A tyrosine stands along an exposed strand of the head-to-tail stopper, the target of this 84-residue minibinder. In the starting model, the binder's fourth strand paired with that strand, while its first helix lay against the turn just before it. Every structure and binding outcome here came from computation, and nothing was measured.

Target sequence: MNAAELALHRKGTRDFINRDKTSLVLYPTNETWVAGTKVYNDVPPRPAQDFKVIWPGADQGGKVNTDEGTETSRYDFILVGNWDAVVEIGDHWTEGDDENRQTYVVEWVQPYNGYEVKAGGVSHGDSPSHG

Starting binder: SRLPRTRAEALAMGQTILRQLGLDPSRFVARSVREINGAVVLVMEQDEPDEPGQDYVLNARFRFFLDDDGRLQKELRLHRVPPR

Modelled complex:
Amino acid sequence: MNAAELALHRKGTRDFINRDKTSLVLYPTNETWVAGTKVYNDVPPRPAQDFKVIWPGADQGGKVNTDEGTETSRYDFILVGNWDAVVEIGDHWTEGDDENRQTYVVEWVQPYNGYEVKAGGVSHGDSPSHG
Amino acid sequence: SRLPRTRAEALAMGQTILRQLGLDPSRFVARSVREINGAVVLVMEQDEPDEPGQDYVLNARFRFFLDDDGRLQKELRLHRVPPR
């Protein structure tokens, strides 16, 4: 892909995001092992970034491209970011109040294509009892 | 060893892991236990901050599953969240 084609694709991504963008602060995680358990801990958040967040319907468990190739994966959201966005597996954000709090965790990242960042994952929503 | 078969077994496994991390399991409330794609998912969360003035509590999401060799694998996502 030459530079002119790359610029066109990057503009297309920016225009797509800008139609309905969401500014998100993603919180990365650190991976450690403790007594045979793999533990993911929070680290300082990334700077705010603009994404288009796609909320698929209940049956959107289609194929996704991952670092290990194409896979069938469950997902509750997709993030589409500009070419320079930073998203990694384990990144998460939280929305909502006590009764509606949802944590969205990135579980897959599309291999980088030079013009967009695409990732997705699952919601960890509980409807907790307030006691 | 074995995939937990009940809510009580999942809770006990999660409490053991919290102790191994140096956390106090009595500070956590079990929010849910669900089976998702063959994995047991346990969510526990502190009901109040550990320290005065702290503006977060710990949320612990455990995944227990069997790998291709039938061995029990344990994953924990430990996140800071605003208190409820």
């Amino acid at each position: 892909m030459n530079a002119a084609e790359l610029a066109l694709h990057r503009k297309g991504t920016r225009d797509f995001i800008n139609r309905d963008k969401t500014s998100l602060v993603l919180y990365p995680t650190n991976e450690t092992w403790v007594a045979g358990t793999k533990v993911y801990n929070d680290v300082p958040p990334r700077p705010a970034q603009d994404f288009k967040v796609i909320w698929p319907g209940a049956d959107q468990g289609g194929k996704v491209n991952t670092d290990e190739g194409t896979e069938t994966s469950r997902y509750d959201f997709i993030l589409v970011g500009n070419w320079d966005a930073v998203v990694e597996i384990g990144d998460h954000w939280t929305e909502g109040d006590d009764e509606n709090r949802q944590t969205y965790v990135v579980e897959w990242v599309q291999p980088y294509n030079g013009y967009e960042v695409k990732a997705g994952g699952v919601s960890h929503g509980d409807s907790p009892s307030h006691g | 060893s074995r995939l937990p078969r009940t809510r009580a077994e999942a809770l006990a496994m999660g409490q053991t892991i919290l102790r191994q991390l140096g956390l106090d399991p009595s500070r956590f409330v079990a929010r849910s236990v669900r089976e998702i794609n063959g994995a047991v998912v346990l969510v526990m969360e502190q009901d109040e901050p550990d320290e005065p003035g702290q503006d977060y509590v710990l949320n612990a999401r455990f995944r227990f599953f069997l790998d291709d060799d039938g061995r029990l694998q344990k994953e924990l996502r430990l996140h800071r969240v605003p208190p409820r």

The tyrosine is target Y40. Mutations always refer to the binder, and each mutant was built on the best design so far.

## Mutant 1: positions 71, 79 and 81

This mutant combined R71->K, H79->F and V81->L on the fourth strand. R71 had no steady contact, H79 hydrogen-bonded to target D42 and lay against H92, and V81 touched target R101. Its predicted affinity came out behind that of the starting design. No reliable pose emerged, and no single mutation could be blamed.

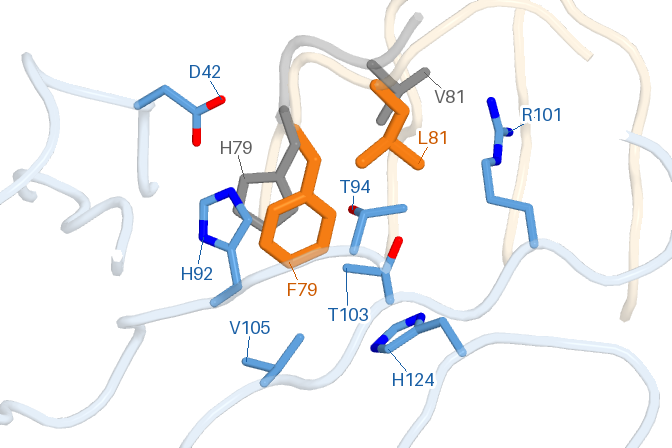
H79->F and V81->L near target D42, H92 and R101, with old side chains gray, new ones orange and target residues blue. Throughout, dashed lines are the polar contacts of just the one model drawn; the text goes by what most predictions agree on, which may be fewer bonds.

## Mutant 2: positions 20, 37 and 78

Next came Q20->N, N37->M and L78->E. Helix residue Q20 touched target A35, loop residue N37 grazed target R74, and L78 paired its backbone with target Y40. Relative to the starting design, the mutations greatly weakened the predicted association. The complex could not be modelled confidently. A charge beside the paired strands may have been costly, but its effect was not isolated.

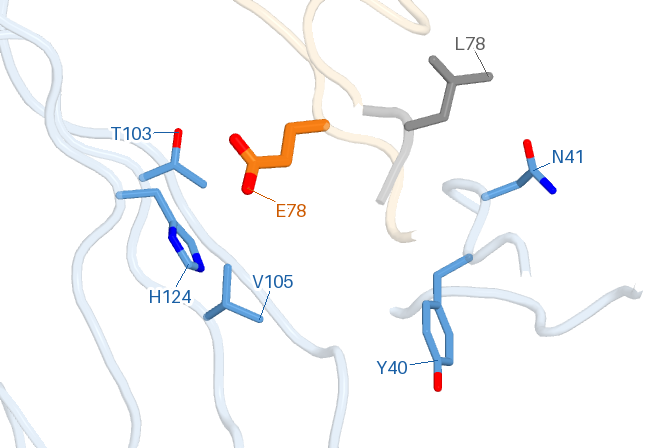
L78->E near target Y40 and N41, with the mutant laid onto the earlier design's pose.

## Mutant 3: positions 17, 36 and 74

I17->V, I36->E and K74->D were made together. Helix residue I17 and fourth-strand K74 both rested on target T37, K74 also bonded to the backbone of target K38, and first-strand I36 had no steady partner. Recognition of the target was predicted to deteriorate. With no trustworthy pose, the shorter helix side chain and the added negative charges all remained suspects.

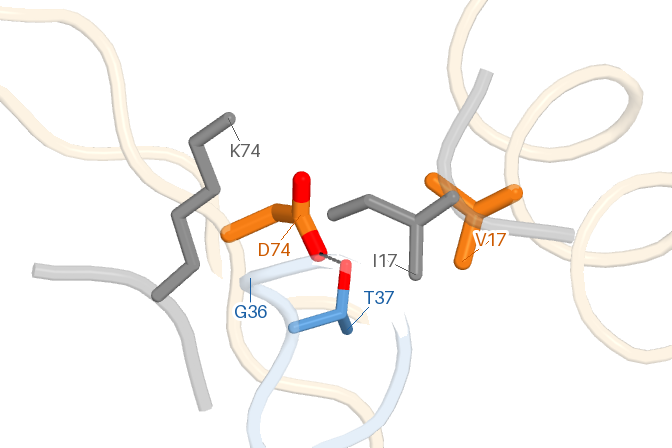
K74->D and I17->V beside target G36 and T37.

## Mutant 4: position 21

L21->N replaced a helix leucine that leaned on target V34. The prediction flagged it as probably indistinguishable from the starting design. Asparagine still touched V34, suggesting that this contact did not require a hydrophobic side chain. Leucine was retained.

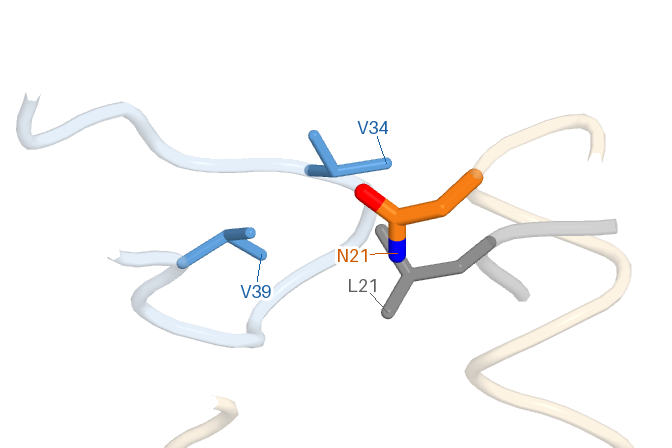
L21->N beside target V34 and V39.

## Mutant 5: position 79

H79->I changed only the histidine that bonded to target D42 and touched H92. After this mutation, the binder was predicted to hold the target more tightly than the starting design did. Isoleucine gave up the hydrogen bond but nestled against target D42, H92 and T103. Its branched, nonpolar side chain, well suited to a strand, probably fitted this patch better. This became the best design so far.

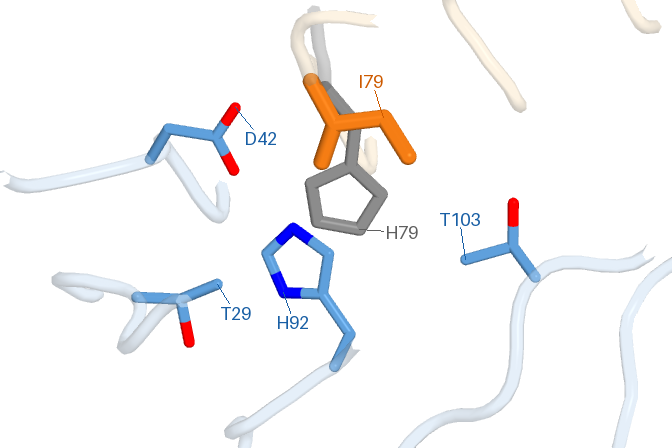
H79->I among target T29, D42, H92 and T103.

## Mutant 6: positions 20, 59 and 63

This mutant added Q20->H, N59->L and R63->K. Q20 touched target A35, while on the third strand N59 brushed target R101 and R63 had no steady contact. Its computed affinity came out far ahead of the best design so far, and all three mutations were carried forward.

H20 stayed against target A35, L59 lightly touched target R101 and T103, and K63 formed a salt bridge with target E107. Binder R34 also gained a hydrogen bond to the backbone of target S123. The salt bridge was a plausible contributor, although the credit belonged to the group.

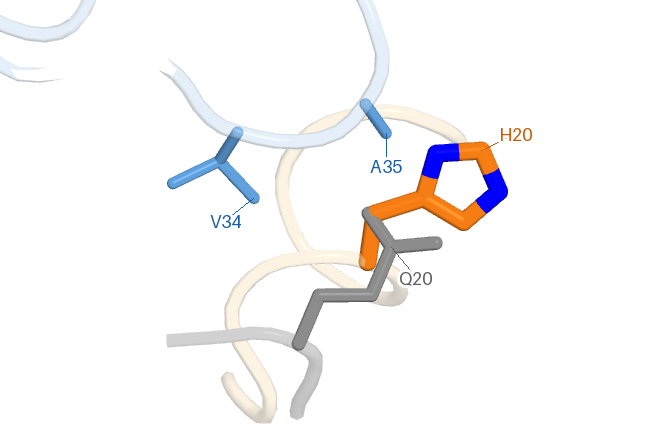
Q20->H beside target V34 and A35.

## Mutant 7: position 77

R77->V shortened a fourth-strand arginine that hydrogen-bonded to target T29 and lay over Y40 and G90. Relative to the best design so far, it sharply weakened the modelled association. No dependable pose was found. Valine presumably lacked both the length to cover the tyrosine and a polar tip to reach T29.

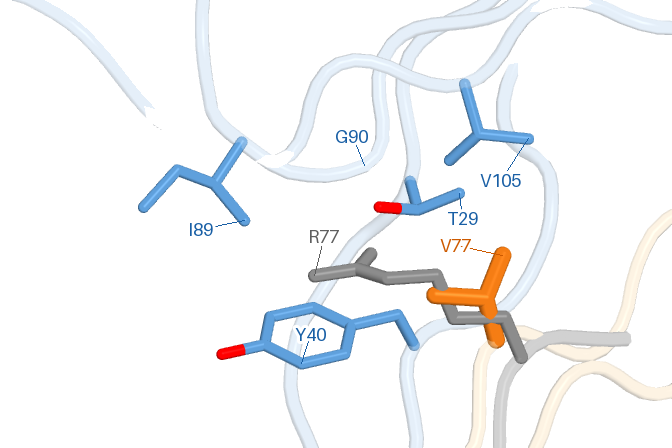
R77->V near target T29, Y40 and G90.

## Mutant 8: position 74

K74->R exchanged one positive residue for another where the binder touched target T37 and paired with the K38 backbone. Recognition was predicted to improve. Arginine preserved both contacts and added a hydrogen bond to the backbone of target G36, probably because its broad tip offers more hydrogen-bond donors than lysine's. The mutation joined the best design so far.

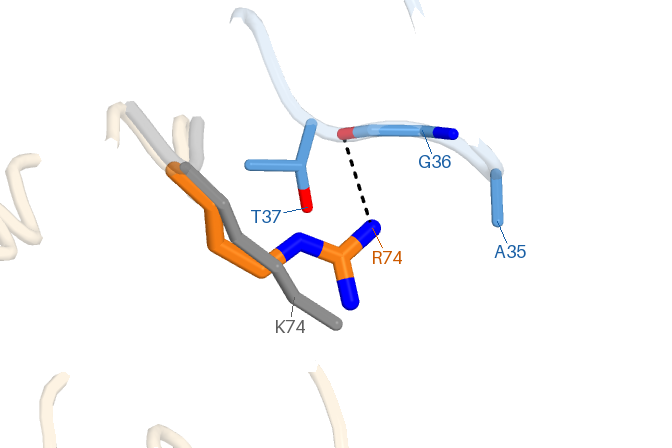
K74->R beside target A35, G36 and T37.

## Mutant 9: position 79

I79->L moved the branch point of a side chain now resting on target H92 and T103. The mutant was flagged as probably much looser than the best design so far. Leucine kept H92 but lost T103, and binder N37 lost its contacts with target S73 and the R74 backbone. Since leucine and isoleucine are isomers, shape seemed to matter beyond hydrophobicity.

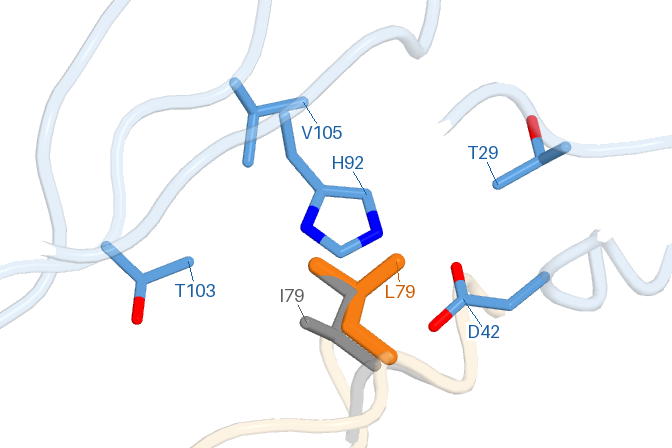
I79->L near target D42, H92 and T103.

## Mutant 10: position 74

R74->D reversed the charge of the binder residue that met target G36, T37 and K38. The binder was then predicted to hold on far more loosely than the best design so far. Aspartate only skimmed T37, the bonds to G36 and K38 disappeared, and binder I17 also lost T37. A short acid cannot donate a side-chain hydrogen bond as arginine can, which may also have contributed in mutant 3.

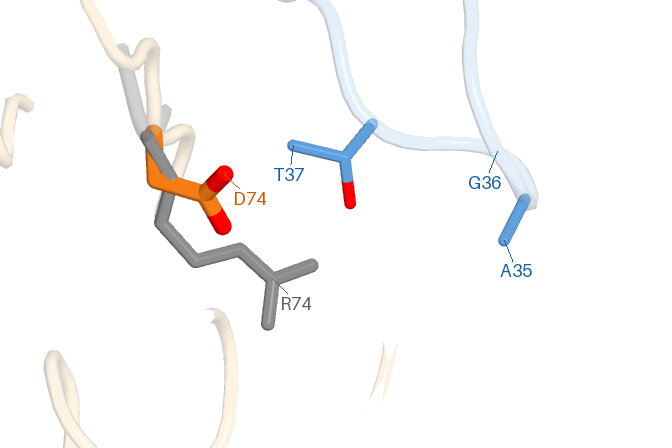
R74->D beside target A35, G36 and T37.

## Mutant 11: position 79

I79->K put a charged, flexible residue where isoleucine contacted target H92 and T103. Its predicted affinity fell far behind the best design so far. Lysine left H92 and made only glancing contact with target D42 and T103, forming no salt bridge. A nearby acid was apparently no substitute for a close fit.

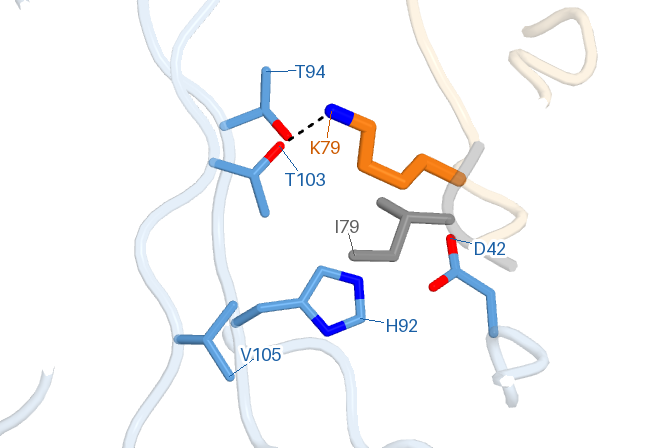
I79->K near target D42, H92 and T103.

## Mutant 12: position 77

R77->W replaced the arginine that bonded to target T29 and covered Y40. Relative to the best design so far, it greatly weakened the computed association. Tryptophan spread over target Y40, G90 and V105, but the T29 bond vanished and binder E75 lost target K38. Together with valine, this suggested that nonpolar contact could not replace arginine's polar reach.

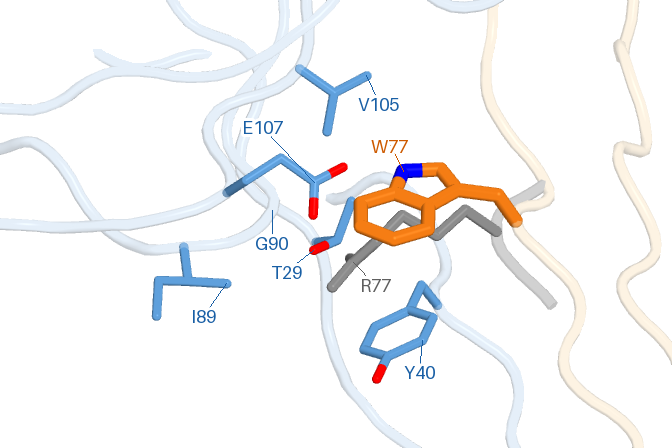
R77->W among target T29, Y40, G90 and V105.

## Mutant 13: position 34

R34->Y altered a first-strand arginine that bonded to the backbone of target S123 while sitting near the like charge of target R74. Recognition was predicted to deteriorate severely. Tyrosine bonded to target E107 and touched V122 and H124, but the S123 bond was gone, as were binder N37's contacts with target S73 and the R74 backbone. Those losses probably outweighed the new contacts and any relief from repulsion.

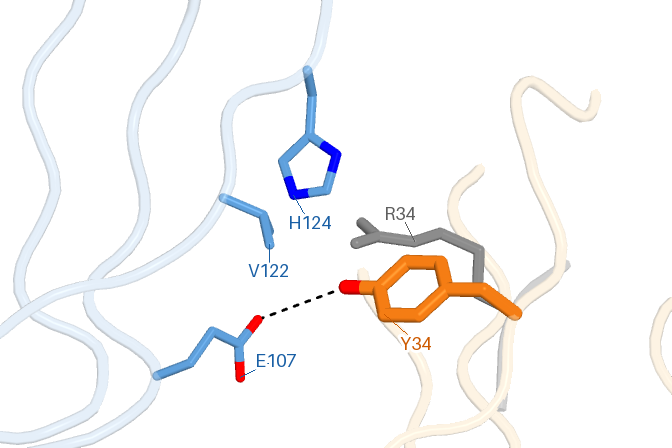
R34->Y near target E107, V122 and H124, with the old binder laid onto the new pose.

## Mutant 14: positions 36, 61 and 77

I36->T, R61->E and R77->L came together. I36 grazed target R74, V122 and H124, third-strand R61 formed a salt bridge with target E107 and touched H124, and R77 engaged target T29 and Y40. The prediction flagged this mutant as probably looser than the best design so far.

T36 only brushed target R74. E61 bonded to target H124 but faced the like charge of E107, and L77 traded target T29 and Y40 for V105. Either exchange could have hurt, though the contacts did not explain why the drop was milder than with the single mutations at 77.

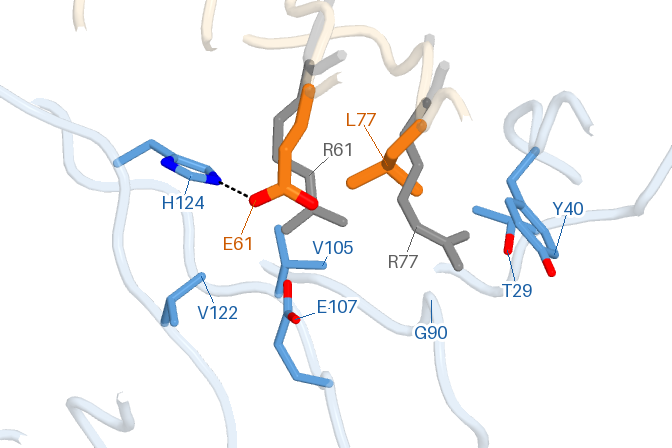
R61->E and R77->L near target T29, Y40, V105, E107 and H124.

## Mutant 15: position 78

L78->F enlarged a residue whose backbone paired with target Y40. Afterward, the modelled binder held on more loosely than the best design so far. Phenylalanine kept the pairing and reached target V39, but binder H20 lost target A35 and binder N37 lost target R74. The ring may have nudged the binder out of its earlier seating.

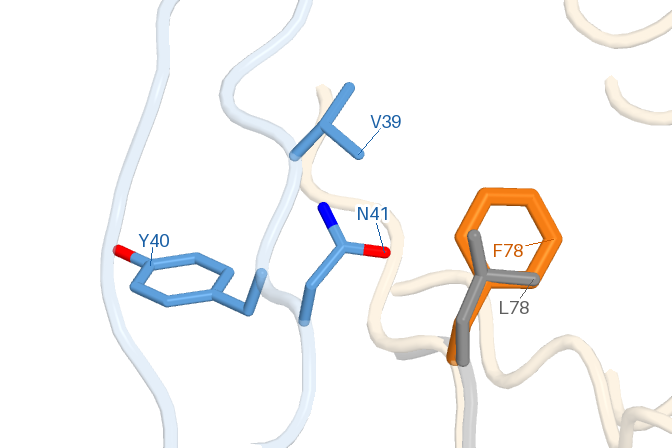
L78->F beside target V39, Y40 and N41.

## Mutant 16: position 34

R34->W placed a larger aromatic where arginine bonded to the target S123 backbone, near target R74. Its expected affinity came out far behind the best design so far. The pose was too uncertain to interpret, but the outcome echoed tyrosine's, suggesting that a flexible hydrogen-bond donor suited this spot better than a ring.

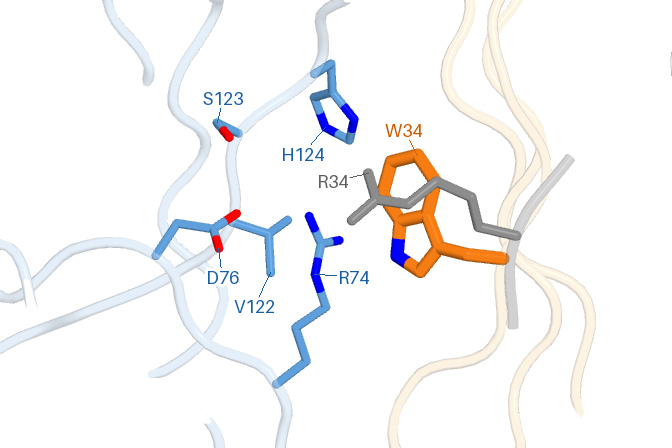
R34->W near target R74, D76, S123 and H124.

## Mutant 17: position 84

R84->Y changed the binder's terminal residue, which bonded to the backbone of target D98 and formed a salt bridge with D126, close to the like charge of R101. Relative to the best design so far, it markedly weakened the predicted association. No convincing pose resulted. Neutral tyrosine could not form the salt bridge, a likely cause.

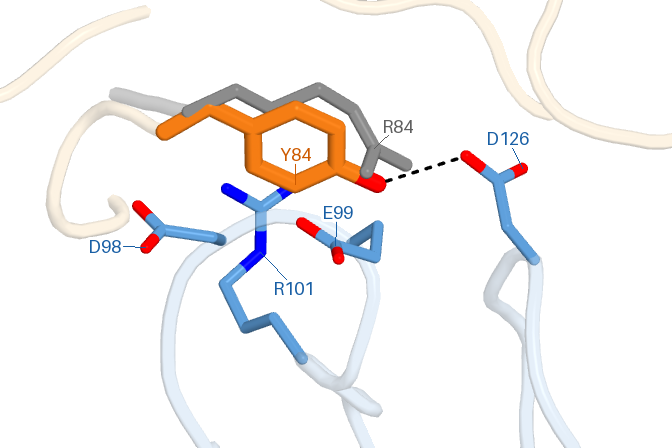
R84->Y near target D98, E99, R101 and D126.

## Mutant 18: position 84

R84->N offered a small polar residue in place of the arginine linking target D98 and D126. Recognition was predicted to become much poorer, and the binder again could not be placed reliably. Polarity alone seemed insufficient without arginine's length and charge.

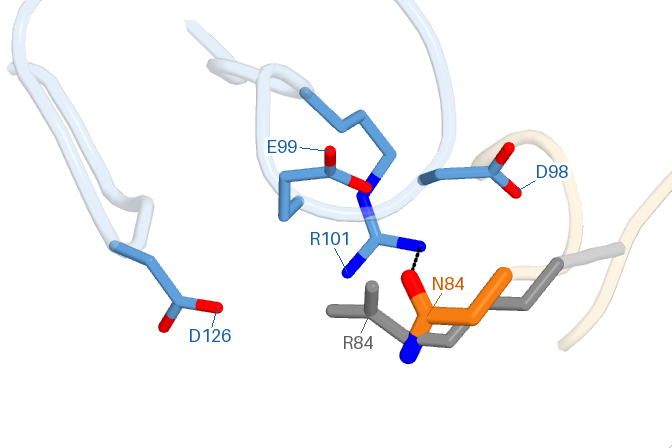
R84->N near target D98, E99, R101 and D126.

## Mutant 19: positions 59, 82 and 84

This mutant combined L59->Y, P82->E and R84->H. L59 brushed target R101 and T103, tail residue P82 made a backbone hydrogen bond to target R101, and R84 engaged target D98 and D126. It was flagged as probably far looser than the best design so far.

Y59 just reached target T103, and E82 grazed target R101 without the backbone bond. H84 touched target D98 and bonded to R101, but the D126 salt bridge was lost, as was that between binder K63 and target E107. These losses offered a plausible explanation without singling out one mutation.

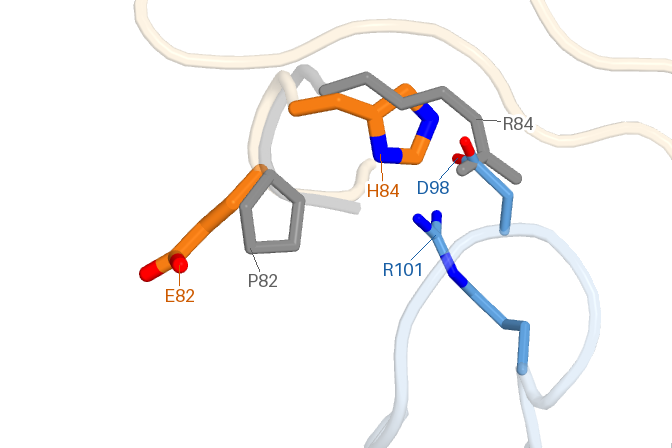
R84->H and P82->E near target D98 and R101, with the old binder laid onto the new pose.

## What the predictions favored

The best design overall was mutant 8, carrying Q20->H, N59->L, R63->K, K74->R and H79->I. Its modelled interface was confident, and it was predicted to bind far better than the start.

Final binder: SRLPRTRAEALAMGQTILRHLGLDPSRFVARSVREINGAVVLVMEQDEPDEPGQDYVLLARFKFFLDDDGRLQRELRLIRVPPR

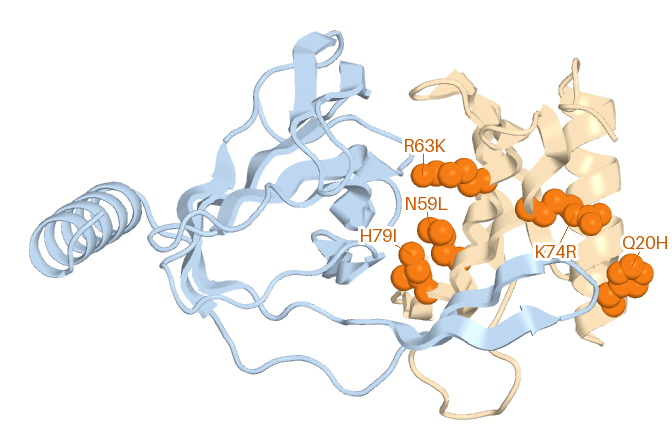
The final complex, with the target pale blue, the binder pale orange and side chains that differ from the start as orange spheres.

The predictions favored a binder whose fourth strand, from positions 74 to 80, paired with target K38, Y40 and D42. On that strand, they preferred arginine at 74 to reach the target G36 backbone, arginine at 77 to cover target Y40 and bond to T29, and isoleucine at 79 to fit target H92 and T103.

Around the strand, they favored binder R34 for the target S123 backbone and binder R84 for target D98 and D126, even with like charges nearby. Positive residues at binder 61 and 63 complemented target E107, although neither was tested alone. The helix contact at binder 21 tolerated asparagine.

The choices to avoid, according to the models, were aspartate at binder 74, nonpolar replacements at 77, phenylalanine at 78, leucine or lysine at 79, aromatics at 34, and neutral residues at 84. Added hydrophobic contact did not compensate when the well-placed polar contacts were lost.